Interviewer: What is the target, and where is its site?

Designer: It is the substrate-binding protein of an ABC uptake transporter from Nitrososphaerota, possibly just one domain. The site spans helices and a loop, mixing nonpolar and charged side chains. All structures and binding effects here are predicted by computer, not measured.

Interviewer: The target sequence is: MLATIYTGSRPSQQQGSSQEQDKITVVASFYPLYEFASRVGGDRAEVSSLVPAGVEPHDWEPTPQDRQRVQSASMLVINSAGFESWADDMEANIVVNTSEGIELEHDDEGEGEEEDNDEHGHEGGVNPHIWLDPVLAKHQVEKIRDAMVSADPANANYYMEDADRFAAELDSLDAFIELELADCGKSDFVAFHDAFAHFAERYGLTQHSIHGASPEGEILPQRMQEIIELASELDINVIYSEDLIDSRLADTIAGEIPDGRVLVLSPIEGIDREEQQAGIGYIDKMKENVADLKVGLECRQQQ

The starting minibinder, of 66 residues, is: MNRFQRYEAIYEKARAMSEKEAEAVVLAYQEFLKAIGPGNVSSSQEFLLIFLEYVLENKRRERRRQ

The two are predicted to dock like this:
């Protein structure tokens, strides 16, 4: 007779997602969304990233274990606009598409001031690197906030307060970038891949990229000739490499340019373990980018 | 024919190689450049190595997709 087992024990209470009842679980596709979700979630959400630290995300694919992590999580947070090639096949309880509702560079060509001759954005759809524009990053944060509030209303005030704090930091970053880039001798820069299109548009710059939308894509010798010729025409002497890739191609191009040098613009697609341990985040990396851009653009120091 | 037109021709030949042939070419060229010393490698030689390495890596990606 097992009446004692049936009388007051609540095994169902212990078996029904007991750990996750205290915190929602949020899986972000890669580093910038991991940070944004962590800033919104604080200690009320458990946030993890699919793309591992230091890994270049453009050609990354989830393992079966990664797919199970997503299936069991409260939500999957993606950048989208075609960035996550694997996302359409992912099963998740909730998918938060943080680019939803943003007018991307190539979605609204009818009234735009954009030239239709830009091959890189024209054939591949839209440029997905929206997180490099602090104003668009704020939209991504707000999408994440709304999803967390909906999934976990008991902590809504915490999510809203944390999101407001981070949004204020993004507003300050936007104002900082406007100020730092206000008086420069040049407006054109050579980036490693087509990551900075939204950034460049917001701050009145022109990006020229060595690669297309992915730094792992095929390289054409004709493109290298075009970059070297462009640098001569525009008096560009800085070639920007990236923090997650080998700088050798950029070094070689800079060697063809009078007084050529290589600096780094991070597309903020990953963070290494040392940076993570030092507490270096999105805002810090954006400010580092601006400092390096000021060198190549020959910007005046603020007096 | 300028050097980038020559690079294009070499690039297309390398794309026609098998992965194993491309790997052998890359390793042989790397050994050659090491033997002449890093200070004696021209930018043209460095570009050629970089293009060949990209061809090899693309072949490896295509095989991994299968």
């Amino acid at each position: 007779m097992l009446a004692t087992i049936y009388t007051g024990s609540r095994p169902s209470q212990q078996q029904g997602s007991s750990q996750e009842q205290d915190k929602i679980t949020v899986v972000a596709s890669f580093y910038p969304l991991y940070e944004f979700a962590s800033r919104v979630g604080g200690d009320r959400a458990e946030v993890s990233s699919l793309v591992p630290a230091g890994v270049e995300p453009h050609d990354w694919e989830p393992t079966p274990q990664d797919r199970q992590r997503v299936q069991s999580a409260s939500m999957l947070v993606i950048n989208s606009a075609g960035f996550e090639s694997w996302a359409d096949d992912m099963e998740a309880n909730i998918v938060v598409n943080t680019s939803e509702g943003i007018e991307l560079e190539h979605d609204d060509e009818g009234e735009g001031e954009e030239e239709d001759n830009d091959e890189h954005g024209h054939e591949g759809g839209v440029n997905p690197h929206i997180w490099l524009d602090p104003v668009l990053a704020k939209h991504q944060v707000e999408k994440i906030r709304d999803a967390m509030v909906s999934a976990d209303p008991a902590n809504a005030n915490y999510y809203m307060e944390d999101a407001d704090r981070f949004a204020a930091e993004l507003d300050s970053l936007d104002a900082f970038i406007e100020l730092e880039l206000a008086d420069c001798g040049k407006s054109d820069f050579v980036a490693f891949h087509d990551a900075f299109a939204h950034f460049a548009e917001r701050y009145g710059l022109t990006q020229h990229s060595i690669h297309g939308a992915s730094p792992e894509g095929e390289i054409l010798p004709q493109r290298m000739q075009e970059i070297i010729e462009l640098a001569s025409e525009l008096d560009i002497n800085v070639i920007y490499s990236e923090d997650l890739i080998d700088s050798r191609l950029a070094d070689t191009i800079a060697g063809e340019i009078p007084d050529g040098r290589v600096l780094v613009l991070s597309p903020i697609e990953g963070i290494d373990r040392e940076e993570q341990q030092a507490g270096i985040g999105y805002i810090d990396k954006m400010k580092e980018n601006v400092a390096d851009l000021k060198v190549g653009l020959e910007c005046r120091q603020q007096q | 024919m300028n050097r980038f037109q020559r690079y294009e021709a070499i690039y297309e030949k390398a794309r026609a190689m098998s992965e194993k042939e491309a790997e052998a070419v890359v390793l042989a060229y790397q050994e050659f450049l090491k033997a002449i010393g890093p200070g004696n490698v021209s930018s043209s030689q460095e570009f050629l190595l970089i293009f060949l390495e990209y061809v090899l890596e693309n072949k490896r990606r295509e095989r991994r997709r299968q």

Each step is compared with the reference, the best design so far. What does the binder substitution R61F do?

Designer: Predicted binding is weaker, so the start remains the reference. Arg61, in binder helix 3, forms salt bridges with target Asp59 and Glu216 and hydrogen-bonds to the latter's backbone. Phenylalanine can do neither, which may explain the loss, but the variant cannot be placed reliably on the target.

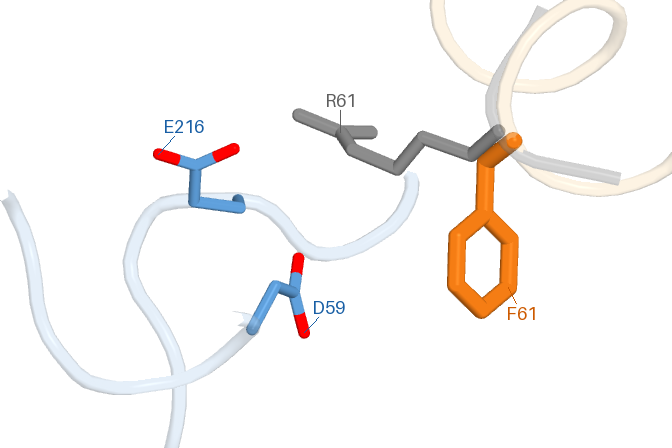
R61F is overlaid on the earlier design's pose, with the old side chain gray, the new one orange, and target Asp59 and Glu216 blue. Throughout, dashed lines are the polar contacts of just the one model drawn; the text goes by what most predictions agree on, which may be fewer bonds.

Interviewer: What about Y54S, in the same helix?

Designer: It scores above the reference and replaces it. Tyr54 hydrogen-bonds to target His211 and rests against it and Ile219. Serine gives up His211 but still touches Ile219 and bonds to its backbone, while binder Tyr11 loses its own bond to that backbone. Binder Ile50 also reaches Ile219. A small polar residue may fit this loop more comfortably.

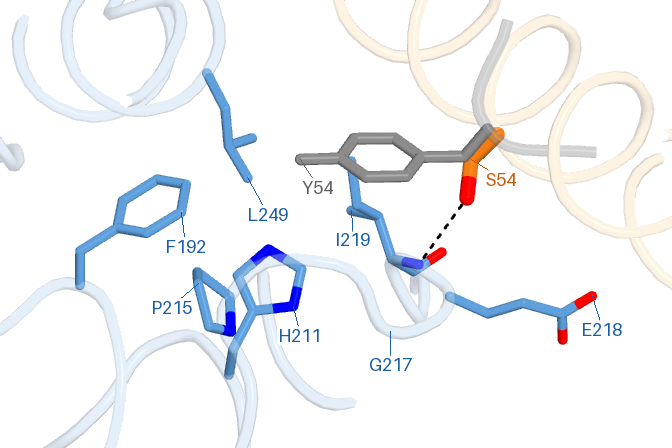
Y54S is shown with target residues including His211, Glu218 and Ile219.

Interviewer: And Y11I, in helix 1?

Designer: Predicted affinity is higher, and the substitution is kept. Tyr11 hydrogen-bonds to target Glu218 and touches Leu220 and Pro221; isoleucine retains only Pro221. Binder Asn58 and Ile50 lose loop contacts too. A compact nonpolar group may suit the proline ring, but the contacts alone don't explain the gain.

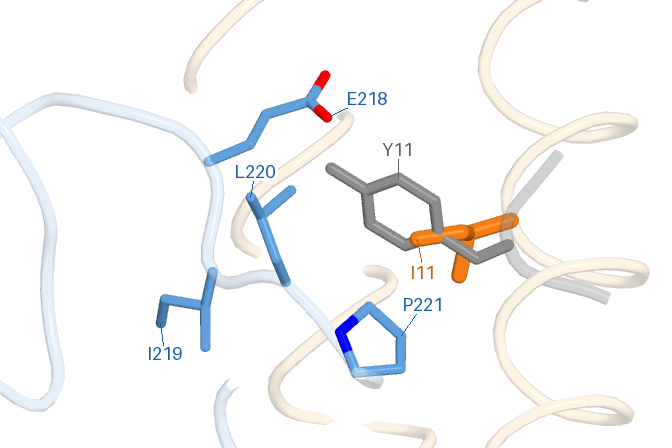
Y11I appears beside target Glu218, Ile219, Leu220 and Pro221.

Interviewer: How does F4W/S43T fare?

Designer: The pair is superior by the score, and both carry forward. In helix 1, Trp4 covers the same target residues as phenylalanine, Pro221, Met224, Gln225 and Ile228, with a larger ring. In helix 3, Thr43 keeps serine's hydrogen bond to target Glu256 and adds packing against Thr252, Gly255 and Glu256, plausibly through its extra methyl group. Either or both could be responsible.

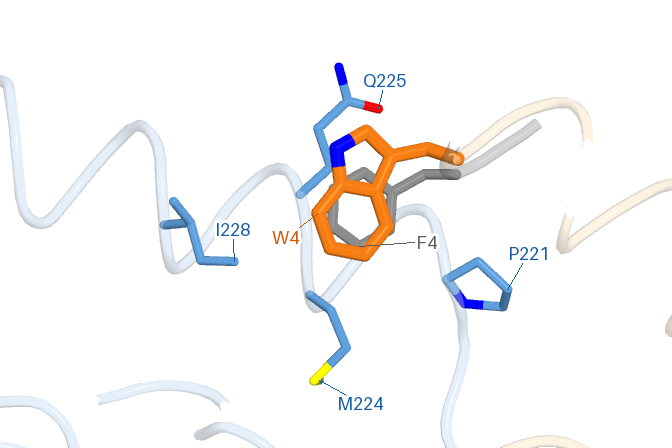
F4W is shown against target Pro221, Met224, Gln225 and Ile228.

Interviewer: What happens with F51W, in helix 3?

Designer: Predicted binding is much weaker, so Phe51 stays. It lies against target Ile219, Pro221 and Met224. Tryptophan keeps those, adds Leu220 and bonds to the Ile219 backbone, but binder Ser54 loses both its bond and its packing there. The bulkier ring may crowd serine away from the loop.

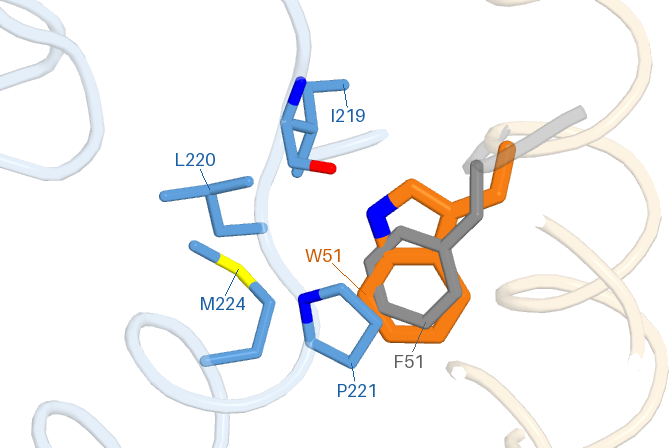
F51W appears among target Ile219, Leu220, Pro221 and Met224.

Interviewer: And R61Y?

Designer: Predicted binding is essentially unchanged, and the reference stands. Arg61 here touches target Glu216 and bonds to its backbone; tyrosine leans on target Asp59 instead. Arginine's starting salt bridges are already absent, which may be why a ring is tolerated here, unlike in R61F.

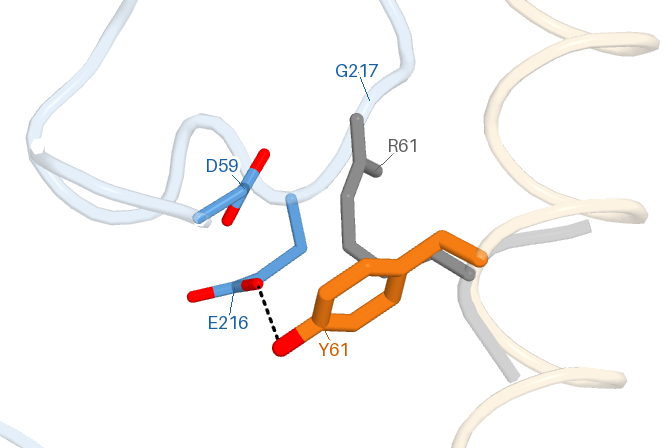
R61Y is shown near target Asp59, Glu216 and Gly217.

Interviewer: What comes of I11L/L27E?

Designer: Predicted binding is improved, making this the reference. Leu11 touches target Pro221 as isoleucine does, and position 27, in binder helix 2, has no lasting target contact either way. Elsewhere, binder Glu46 gains packing and a salt bridge with target Arg248. The effect may be indirect, and neither substitution can be credited alone.

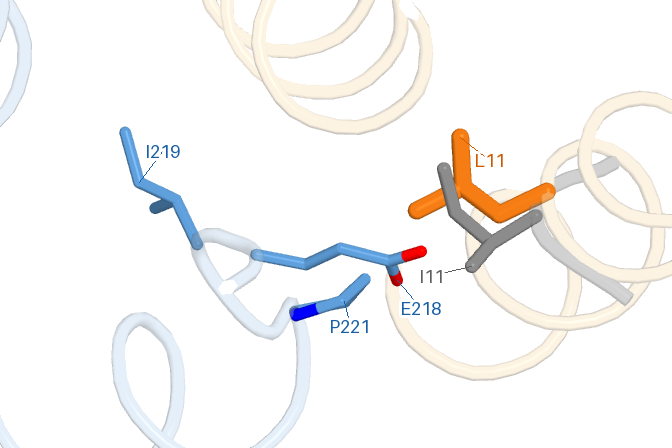
I11L appears beside target Glu218, Ile219 and Pro221.

Interviewer: How about E46D, in helix 3?

Designer: It scores about level with the reference and is not adopted. The shorter aspartate still touches target Thr252 but loses glutamate's packing and salt bridge with Arg248, suggesting that this bridge contributes little.

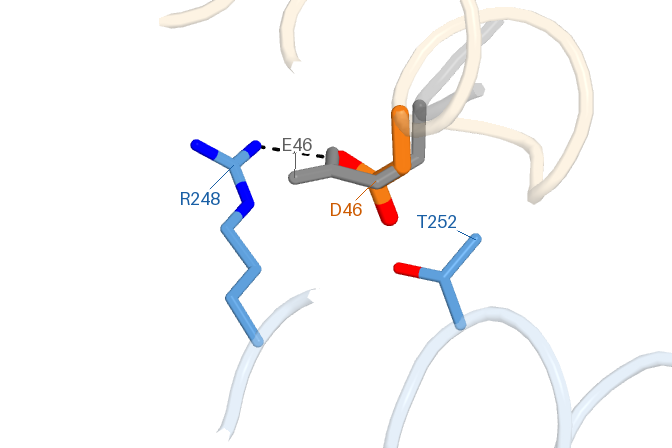
E46D is shown with target Arg248 and Thr252.

Interviewer: What does W4T do?

Designer: Predicted affinity is lower, so Trp4 remains. Threonine keeps target Pro221 and picks up Gln222, but leaves Met224, Gln225 and Ile228. It seems too small to cover this patch, and a new hydrogen bond from binder Arg3 to target Gln225 doesn't make up the difference.

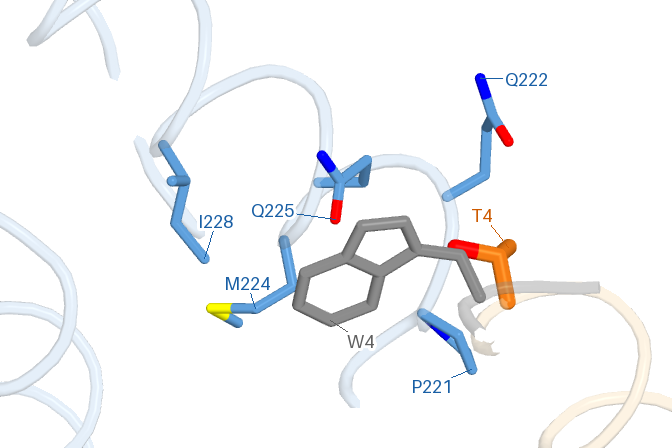
W4T appears with target Pro221, Gln222, Met224, Gln225 and Ile228.

Interviewer: And E53Y/S54L, both in helix 3?

Designer: That step scores far below the reference and is dropped. Glu53's salt bridge with target Arg248 disappears, and tyrosine finds no steady partner. Leu54 touches target Ile219 but loses serine's backbone bond and Glu218 contact. Binder Glu46 and Phe51 also let go of target Arg248 and Ile219, respectively. Lost polar pairing at either substituted position could contribute.

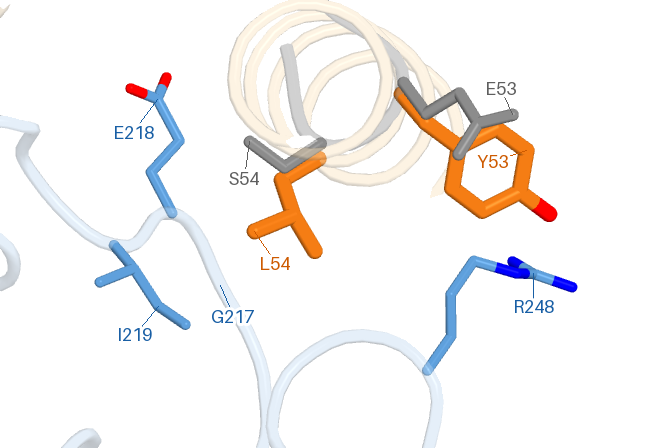
S54L and E53Y are shown with target Gly217, Glu218, Ile219 and Arg248.

Interviewer: What about W4M/R61Y?

Designer: Predicted binding is greatly reduced, and neither is kept. Met4 holds tryptophan's partners except target Ile228. Tyr61 rests on target Asp59, which Arg61 only grazes, and binder Arg65 loses its salt bridge there. R61Y alone is neutral on an earlier reference, so losing the broad Trp4 ring is the likelier cause, though this step doesn't isolate it.

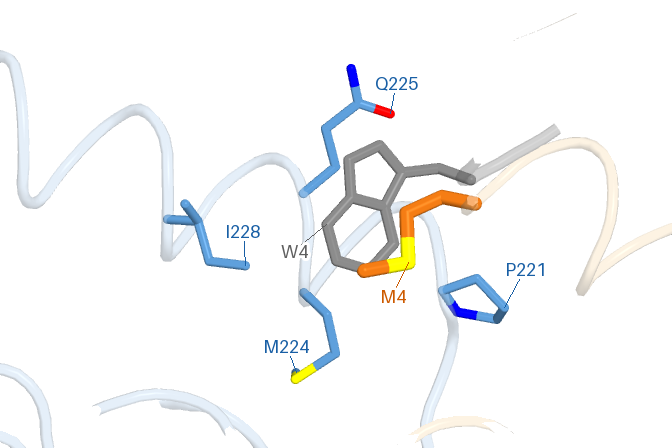
W4M appears against target Pro221, Met224, Gln225 and Ile228.

Interviewer: How does W4Y/V55N compare?

Designer: It is far inferior by the score, so the reference holds. Tyr4 is aromatic, yet it too falls short of target Ile228. In binder helix 3, Val55 sits against target Glu218, which the more polar asparagine hardly reaches; binder Arg15 and Ser54 also stop packing there. Looser contact at either patch may be responsible.

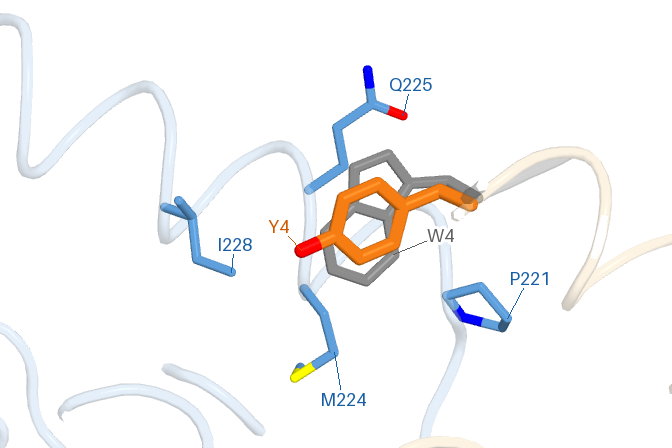
W4Y is shown beside target Pro221, Met224, Gln225 and Ile228.

Interviewer: And R3Y/T43H?

Designer: Predicted affinity is much lower, and both are set aside. Arg3, in binder helix 1, forms a salt bridge with target Glu256, whereas uncharged tyrosine makes no stable contact. His43 preserves threonine's hydrogen bond to Glu256 but loses target Thr252. The missing charge, a poorly fitting histidine ring, or both could explain it.

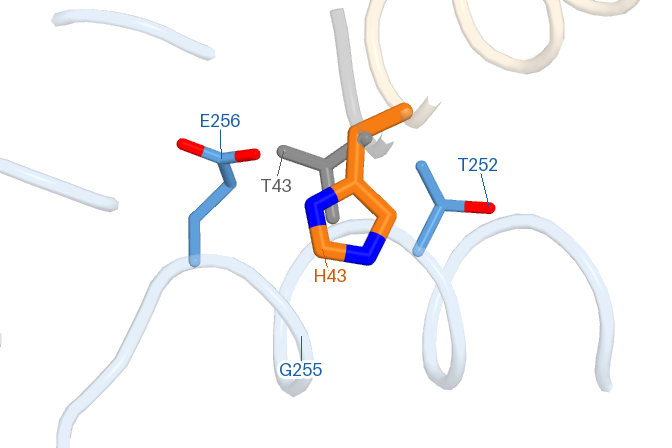
T43H appears with target Thr252, Gly255 and Glu256.

Interviewer: What happens with Y7R/L11V, in helix 1?

Designer: Predicted binding is far weaker, leaving the reference in place. Both positions still touch target Pro221. Farther away, binder Thr43 loses its contact with target Gly255 and its bond to Glu256, while binder Ile50 gains target Ile219 and Thr252. A new charge or a shorter side chain beside the proline may shift the binder's seating.

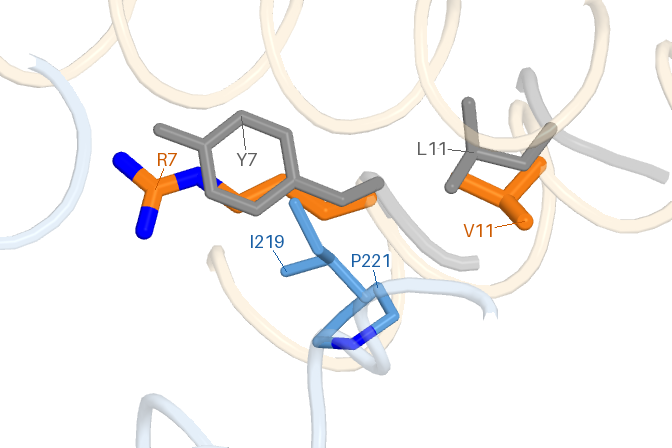
L11V and Y7R are shown near target Ile219 and Pro221.

Interviewer: And Y7N?

Designer: It scores about the same, so Tyr7 stays. Asparagine also touches target Pro221, suggesting a ring is unnecessary here. Binder Glu46 loses its hold on target Arg248, again without evident cost.

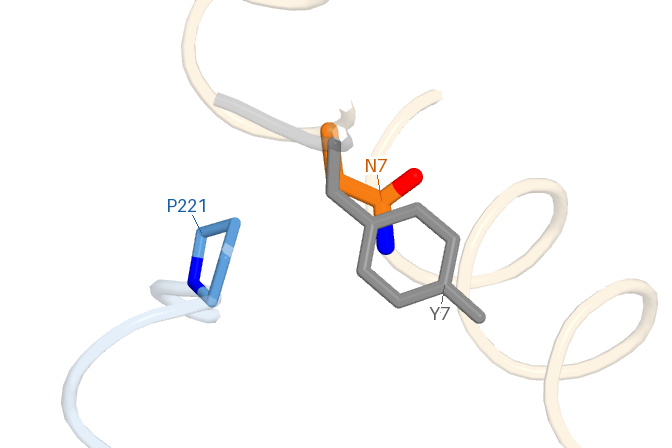
Y7N appears beside target Pro221.

Interviewer: Which design is best overall?

Designer: The one carrying F4W/Y11L/L27E/S43T/Y54S. Its predicted binding is far stronger than the start's, and its interface is modelled with confidence.

Its sequence is: MNRWQRYEAILEKARAMSEKEAEAVVEAYQEFLKAIGPGNVSTSQEFLLIFLESVLENKRRERRRQ

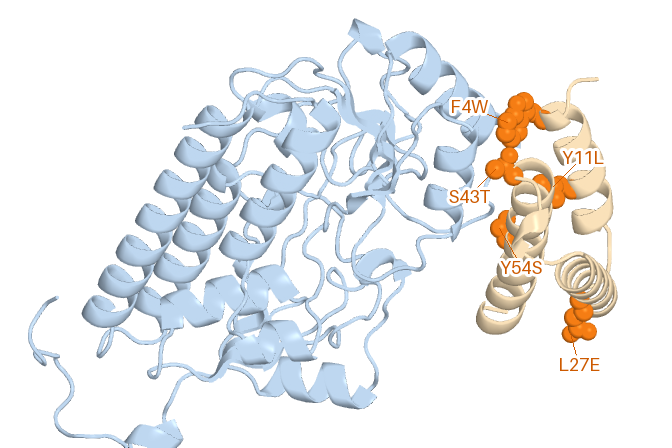
The whole final complex shows the target in pale blue and the binder in pale orange, with side chains that differ from the start as orange spheres.

Interviewer: What does this target want from a binder?

Designer: The predictions favor broad nonpolar coverage around target Pro221, Met224 and Ile228. Tryptophan suits binder position 4, and every variant there that loses Ile228 scores lower, though two carry a second substitution. Binder Phe47, Ile50 and Phe51 complete this core, with the first two untested. An aliphatic residue such as leucine or isoleucine suits position 11, and a small serine at 54 can bond to the target's loop backbone.

Around that core, the favored design pairs binder Arg3 and Thr43 with target Glu256, and binder Glu53 with target Arg248. Binder positions 7, 46 and 61 tolerate some substitutions, though not all at 7 or 61 fare equally. The predictions argue against shrinking Trp4 or enlarging Phe51 and, from paired substitutions only, against bulky replacements at 43 and 54 or removing the charges at 3 and 53.